# Side-chain swaps in a minibinder against a bifunctional aldolase

A loop methionine, with aromatic side chains and prolines nearby, marks a largely nonpolar site on bifunctional 4-hydroxy-2-oxoglutarate aldolase/2-dehydro-3-deoxy-phosphogluconate aldolase. This site is the target of a 93-residue minibinder. All structures and binding outcomes described here are computed rather than measured.

Target sequence: MKKFEVIKSLTDTGVVAVVRAENAQQGIEISKACLAGGINAIELTFTVPNADEVIKTLVKEFGDEMLIGAGTVLDSETARIAILAGSKYIVSPGFDLETAKLCNRYQVPYMAGCMTITEIITAMEAGVDIVKVFPGSAYGPDFVKAVKGPLPQANIMPTGGVSLDNVDRWIKNGCVAVGVGSDLTAPAKHGDYAGVTELAKQFVQKVAEARR

Starting binder: GLELSDEEAQARLEEIREAFKELGEEDPESREPADFDEDGEPKKNPKVPYVILFIGHVGEKLDLEQLPELEARLLAADSFEEARAAYEEFINQ

Each variant is made from the best design so far and compared with it.

## Helix 1 and the binder's loops

L23A is predicted to make the binder bind the target better. Leu23, in binder helix 1, rests against target Phe134 and Pro135, and alanine keeps both contacts. The binder shifts, bringing its Asp27 against target Arg20 and its Ile55 against target Ile117. A methyl group may be enough to cover this nonpolar loop while letting the rest of the binder settle more favorably. L23A is carried forward.

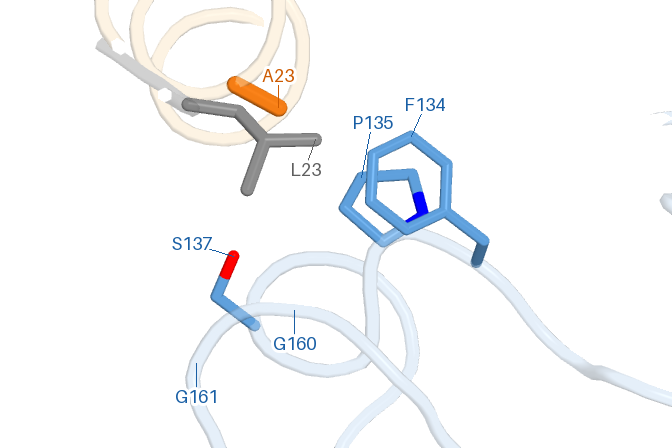
L23A, with the old side chain in gray, the new one in orange, and target Phe134, Pro135, Ser137, Gly160 and Gly161 in blue. Here and below, any dashes link polar atoms that lie close in one sampled model; the text counts only contacts that most of the models share.

The effect of L62F on predicted binding is neutral. Leu62, in a binder loop, only grazes target Pro150, and phenylalanine makes no consistent contact with the target. The larger ring apparently finds no extra surface to cover, and Leu62 stays.

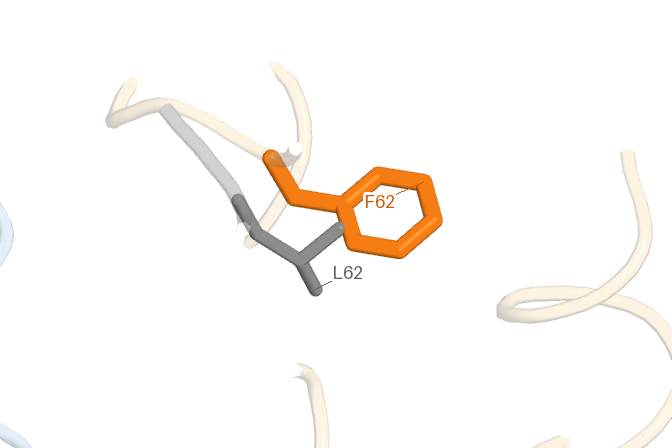
L62F, with no target residue near enough to be drawn.

The modelled interaction between the target and the R12I/S30W variant suffers greatly. Before the swaps, Arg12 in binder helix 1 forms a hydrogen bond with the backbone of target Ala138, and Ser30 in a binder loop brushes target Pro93 and Phe134. The variant cannot be placed reliably on the target. An isoleucine side chain cannot donate that hydrogen bond, and tryptophan may be too bulky for position 30, so either swap or both could be responsible. Neither is kept.

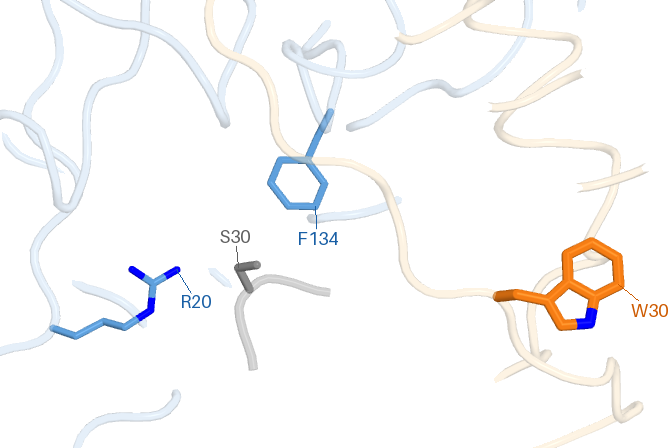
S30W near target Arg20 and Phe134, with the variant laid onto the earlier design's pose.

E60R/E71K is predicted to be strongly affinity-reducing. Glu60, in a binder loop, makes only glancing contact with target Gly149. Glu71, in binder helix 3, lies against target Thr116 and Ile117 and forms hydrogen bonds with the backbone of Ile117 and Thr118 and with the Thr118 side chain. The variant has no dependable pose. The richer contacts of Glu71 make it the likelier source of the loss, although this pair cannot separate the swaps. Both are dropped.

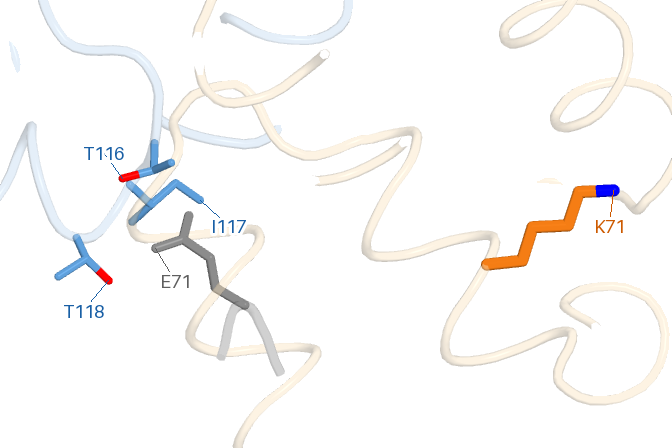
E71K beside target Thr116, Ile117 and Thr118, with the variant laid onto the earlier design's pose.

For S30T, the prediction in short is no likely change. Where binder Ser30 skims target Pro93 and Phe134, threonine sits against Phe134. Its extra methyl group suits an aromatic neighbor but probably buries too little surface to matter. Ser30 is retained.

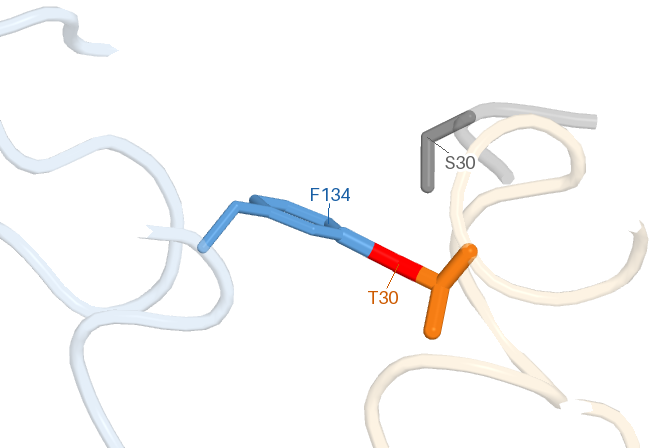
S30T beside target Phe134, with the old binder laid onto the new pose.

## Helices 2 and 3 and the loop between them

E71K alone is predicted to make the binder bind far worse. No reliable pose emerges once binder Glu71, with its hydrogen bonds to target Ile117 and Thr118, is replaced. These target residues begin a helix, where backbone NH groups typically lack partners. A carboxylate can accept hydrogen bonds from them, whereas positively charged lysine cannot, so Glu71 plausibly caps the target helix. This swap is enough to account for the E60R/E71K result, though E60R alone remains untested. Glu71 stays.

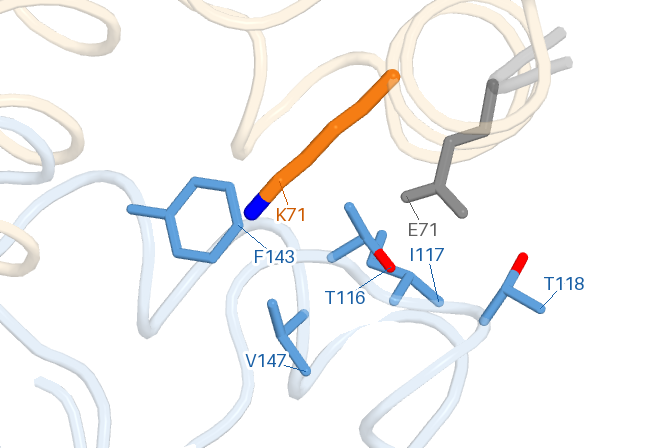
E71K with target Thr116, Ile117, Thr118, Phe143 and Val147, the variant laid onto the earlier design's pose.

The computed effect of I52W on binding is a large reduction. Ile52, in binder helix 2, fits against target Ala138 and Tyr139, and with tryptophan there the binder has no trustworthy placement. Both side chains are hydrophobic, which points to size or shape: the indole may hold helix 2 away from the surface. The swap is discarded.

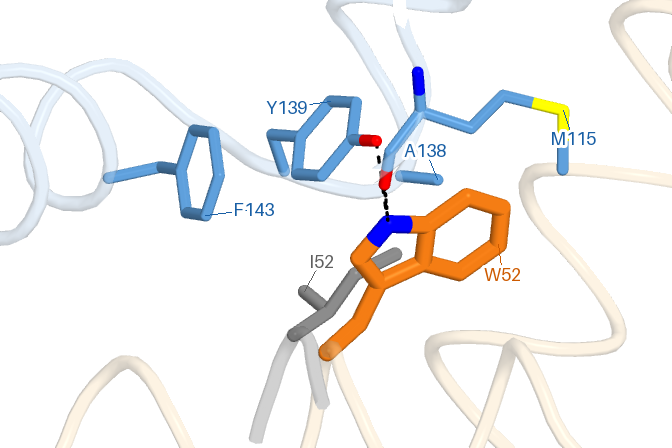
I52W with target Met115, Ala138, Tyr139 and Phe143.

The predicted interaction between the target and the P68L variant benefits. Pro68, in binder helix 3, hardly reaches target Thr118 and Ile121, while leucine packs against Ile117 and Ile121. Binder Glu60 also gains a contact with target Lys145. The target isoleucines lie a helical turn apart and form an aliphatic patch that leucine probably covers better, and removing proline may also help the binder helix. P68L joins L23A in the best design so far.

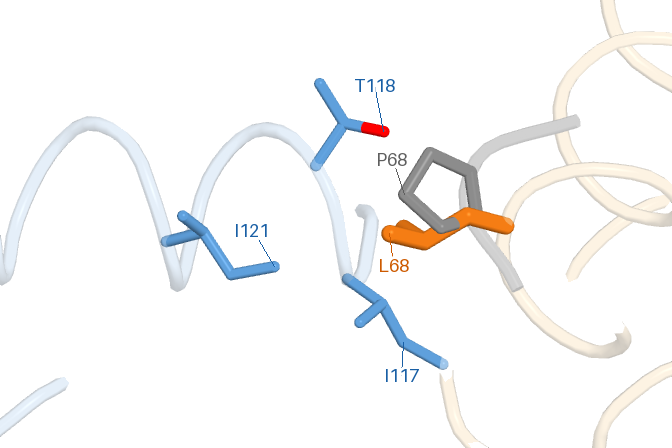
P68L with target Ile117, Thr118 and Ile121.

D63F is computed to be strongly affinity-reducing. At this binder loop position, aspartate and phenylalanine alike only graze target Pro150. The pose shifts, however, and binder Arg12 loses its hydrogen bond to the backbone of target Ala138. The local contacts do not explain the loss; one possibility is that aspartate helps shape the loop and thereby seats the helices. Asp63 is retained.

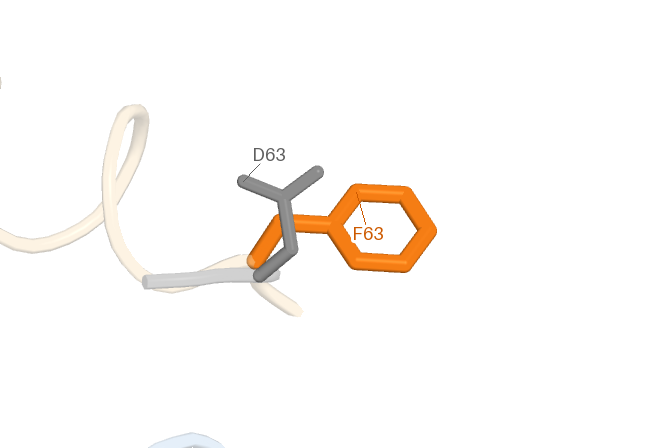
D63F, with no target residue close enough to appear.

For A76G, the prediction is that binding likely stays the same. Neither alanine nor glycine holds a contact with the target from this position in binder helix 3. Glycine generally destabilizes helices, but no such cost is evident in this comparison. Ala76 stays.

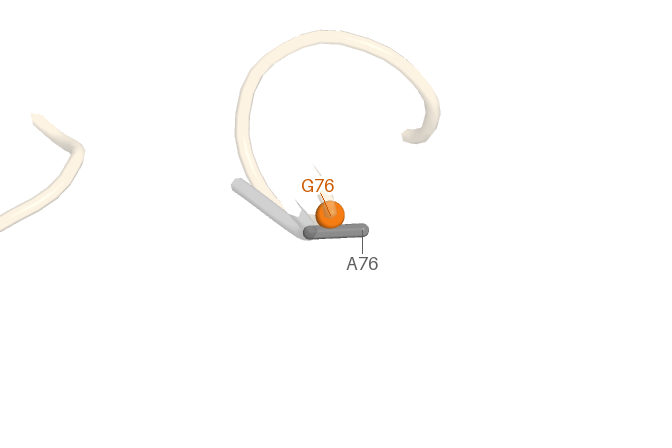
A76G, with no target residue within drawing range.

I52L/E71L is expected to make the binder bind far worse. Binder Ile52 originally contacts target Ala138 and Tyr139, and binder Glu71 forms its hydrogen bonds with target Ile117 and Thr118. The variant cannot be positioned with confidence. Leucine could supply nonpolar contact at position 71, but its side chain accepts no hydrogen bonds, which fits the capping interpretation. The altered branching at position 52 may also contribute, and neither swap is kept.

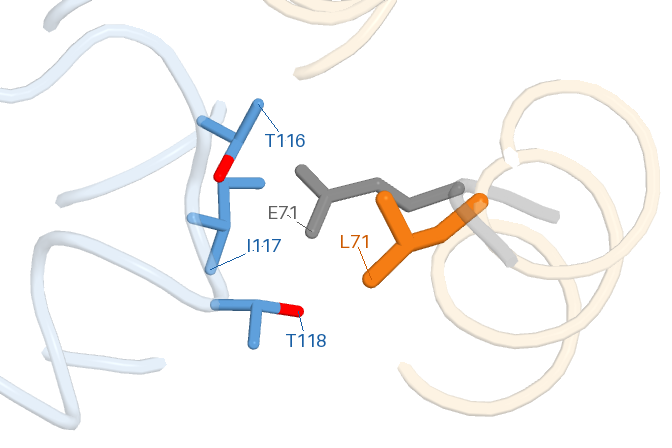
E71L beside target Thr116, Ile117 and Thr118, with the variant laid onto the earlier design's pose.

Judged against the best design so far, the predicted effect of L68I is neutral. Binder Leu68 touches target Ile117 and Ile121, whereas isoleucine keeps only Ile121. Either aliphatic side chain seems to serve, suggesting that covering Ile121 matters more here than the exact branching. Leu68 is retained.

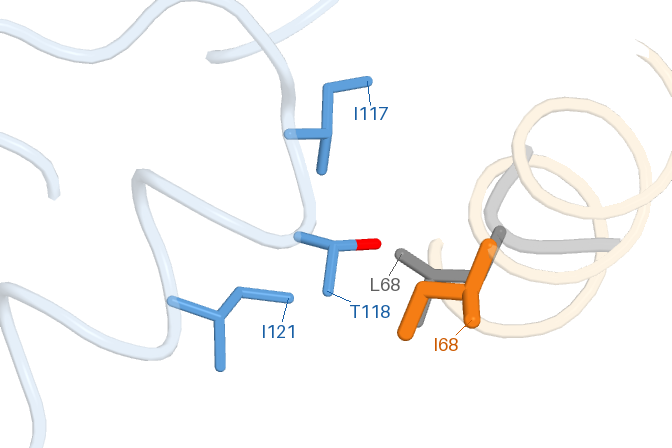
L68I with target Ile117, Thr118 and Ile121.

## Around target Met115 and Tyr139

The modelled interaction between the target and the I52H variant suffers severely. Like binder Ile52, histidine lies against target Ala138 and Tyr139, and it adds hydrogen bonds to Tyr139 and the backbone of target Met115. These added hydrogen bonds do not improve predicted binding, perhaps because a polar ring gives up its interactions with water on burial. Together with I52W, the result also suggests that a rigid ring fits this spot poorly. The swap is dropped.

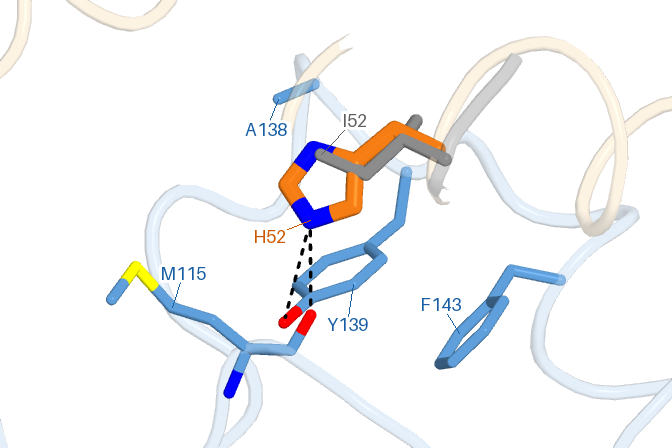
I52H with target Met115, Ala138, Tyr139 and Phe143.

R31K is predicted to be affinity-neutral. Arg31, in a binder loop, lies along target Gly94 and Met115 and forms a salt bridge with target Glu119. Lysine keeps the charge but has no lasting target contact, and binder Glu60 also loses touch with target Lys145. These contacts apparently contribute little, as is common for charged side chains that water can solvate instead. Arg31 stays.

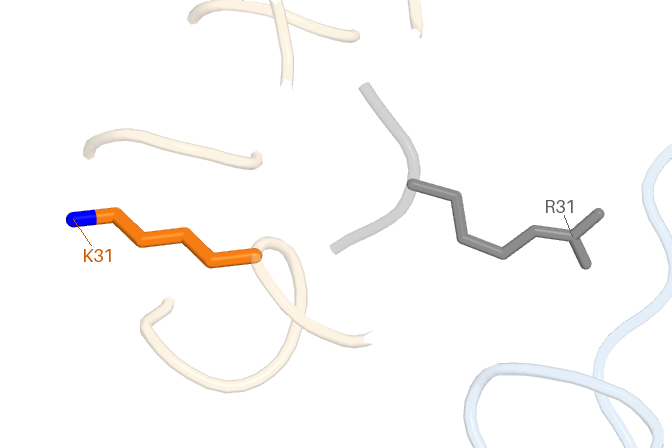
R31K, with the old binder laid onto the new pose and no target residue near enough to be drawn.

For D35V/I52A, the prediction in short is likely better binding. Binder loop position 35 has no consistent target contact as either aspartate or valine. In binder helix 2, Ala52 keeps the contacts of isoleucine with target Ala138 and Tyr139. Along binder helix 1, Arg12 gains a hydrogen bond to the backbone of target Ser137, Phe20 reaches target Tyr139, and Ala23 renews its contact with target Phe134. Binder Glu60 loses its contact with target Lys145. A smaller residue at position 52 may let helix 1 settle closer, consistent with the losses for tryptophan and histidine, but neither swap is tested alone and the gain belongs to the pair. Both are carried forward.

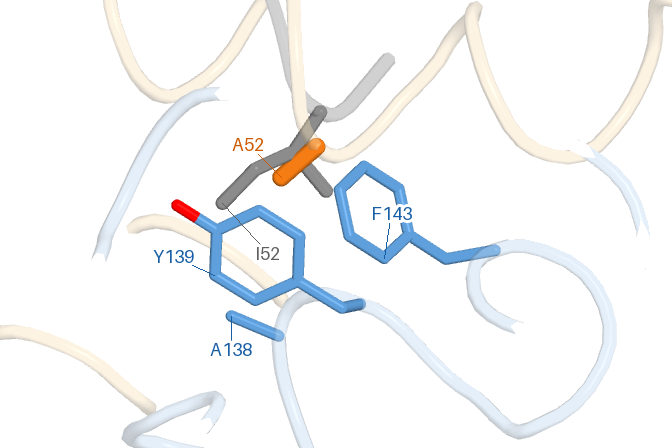
I52A with target Ala138, Tyr139 and Phe143.

## The whole interface

The best design overall is L23A/D35V/I52A/P68L. It is predicted to bind far better than the starting binder, and its interface is modelled with confidence.

Final binder: GLELSDEEAQARLEEIREAFKEAGEEDPESREPAVFDEDGEPKKNPKVPYVALFIGHVGEKLDLEQLLELEARLLAADSFEEARAAYEEFINQ

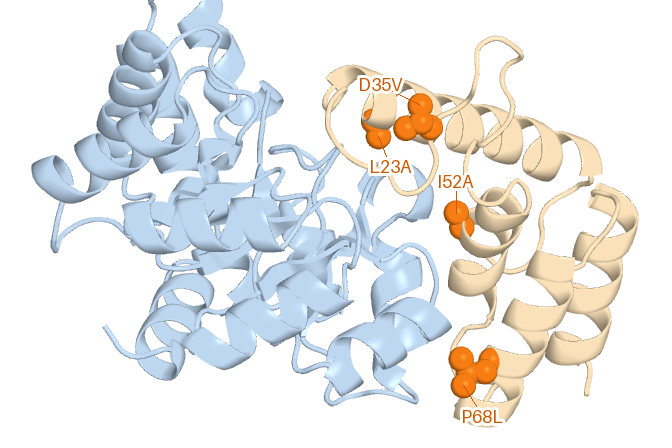
The final complex, with the target in pale blue, the binder in pale orange, and the side chains that differ from the start as orange spheres.

The predictions favor a close-fitting nonpolar face anchored by hydrogen bonds to the target backbone. The best-supported anchor is a glutamate at binder position 71, facing target Ile117 and Thr118. Arginine at binder position 12, reaching the backbone of target Ser137 and Ala138, also appears worth keeping, although it is never swapped alone. In the final model, binder Phe20 covers target Met115, Pro135, Ala138 and Tyr139, binder Ile55 meets target Ile117 and Phe143, and binder Leu64 meets target Ile121, Pro150 and Leu151. These hydrophobic positions are untested, as is binder Asp27, which forms a salt bridge with target Arg20.

The favored size depends on the position. Alanine is preferred to leucine at binder position 23, against target Phe134 and Pro135, and alanine at position 52, against target Ala138 and Tyr139, is favored in combination with binder Val35. Binder position 68 calls for a larger aliphatic side chain, leucine or isoleucine, over target Ile121. The swaps tried singly at binder positions 30, 31, 62 and 76 make little predicted difference. The predictions argue against tryptophan or histidine at position 52, phenylalanine in place of binder Asp63, and loss of the carboxylate at position 71.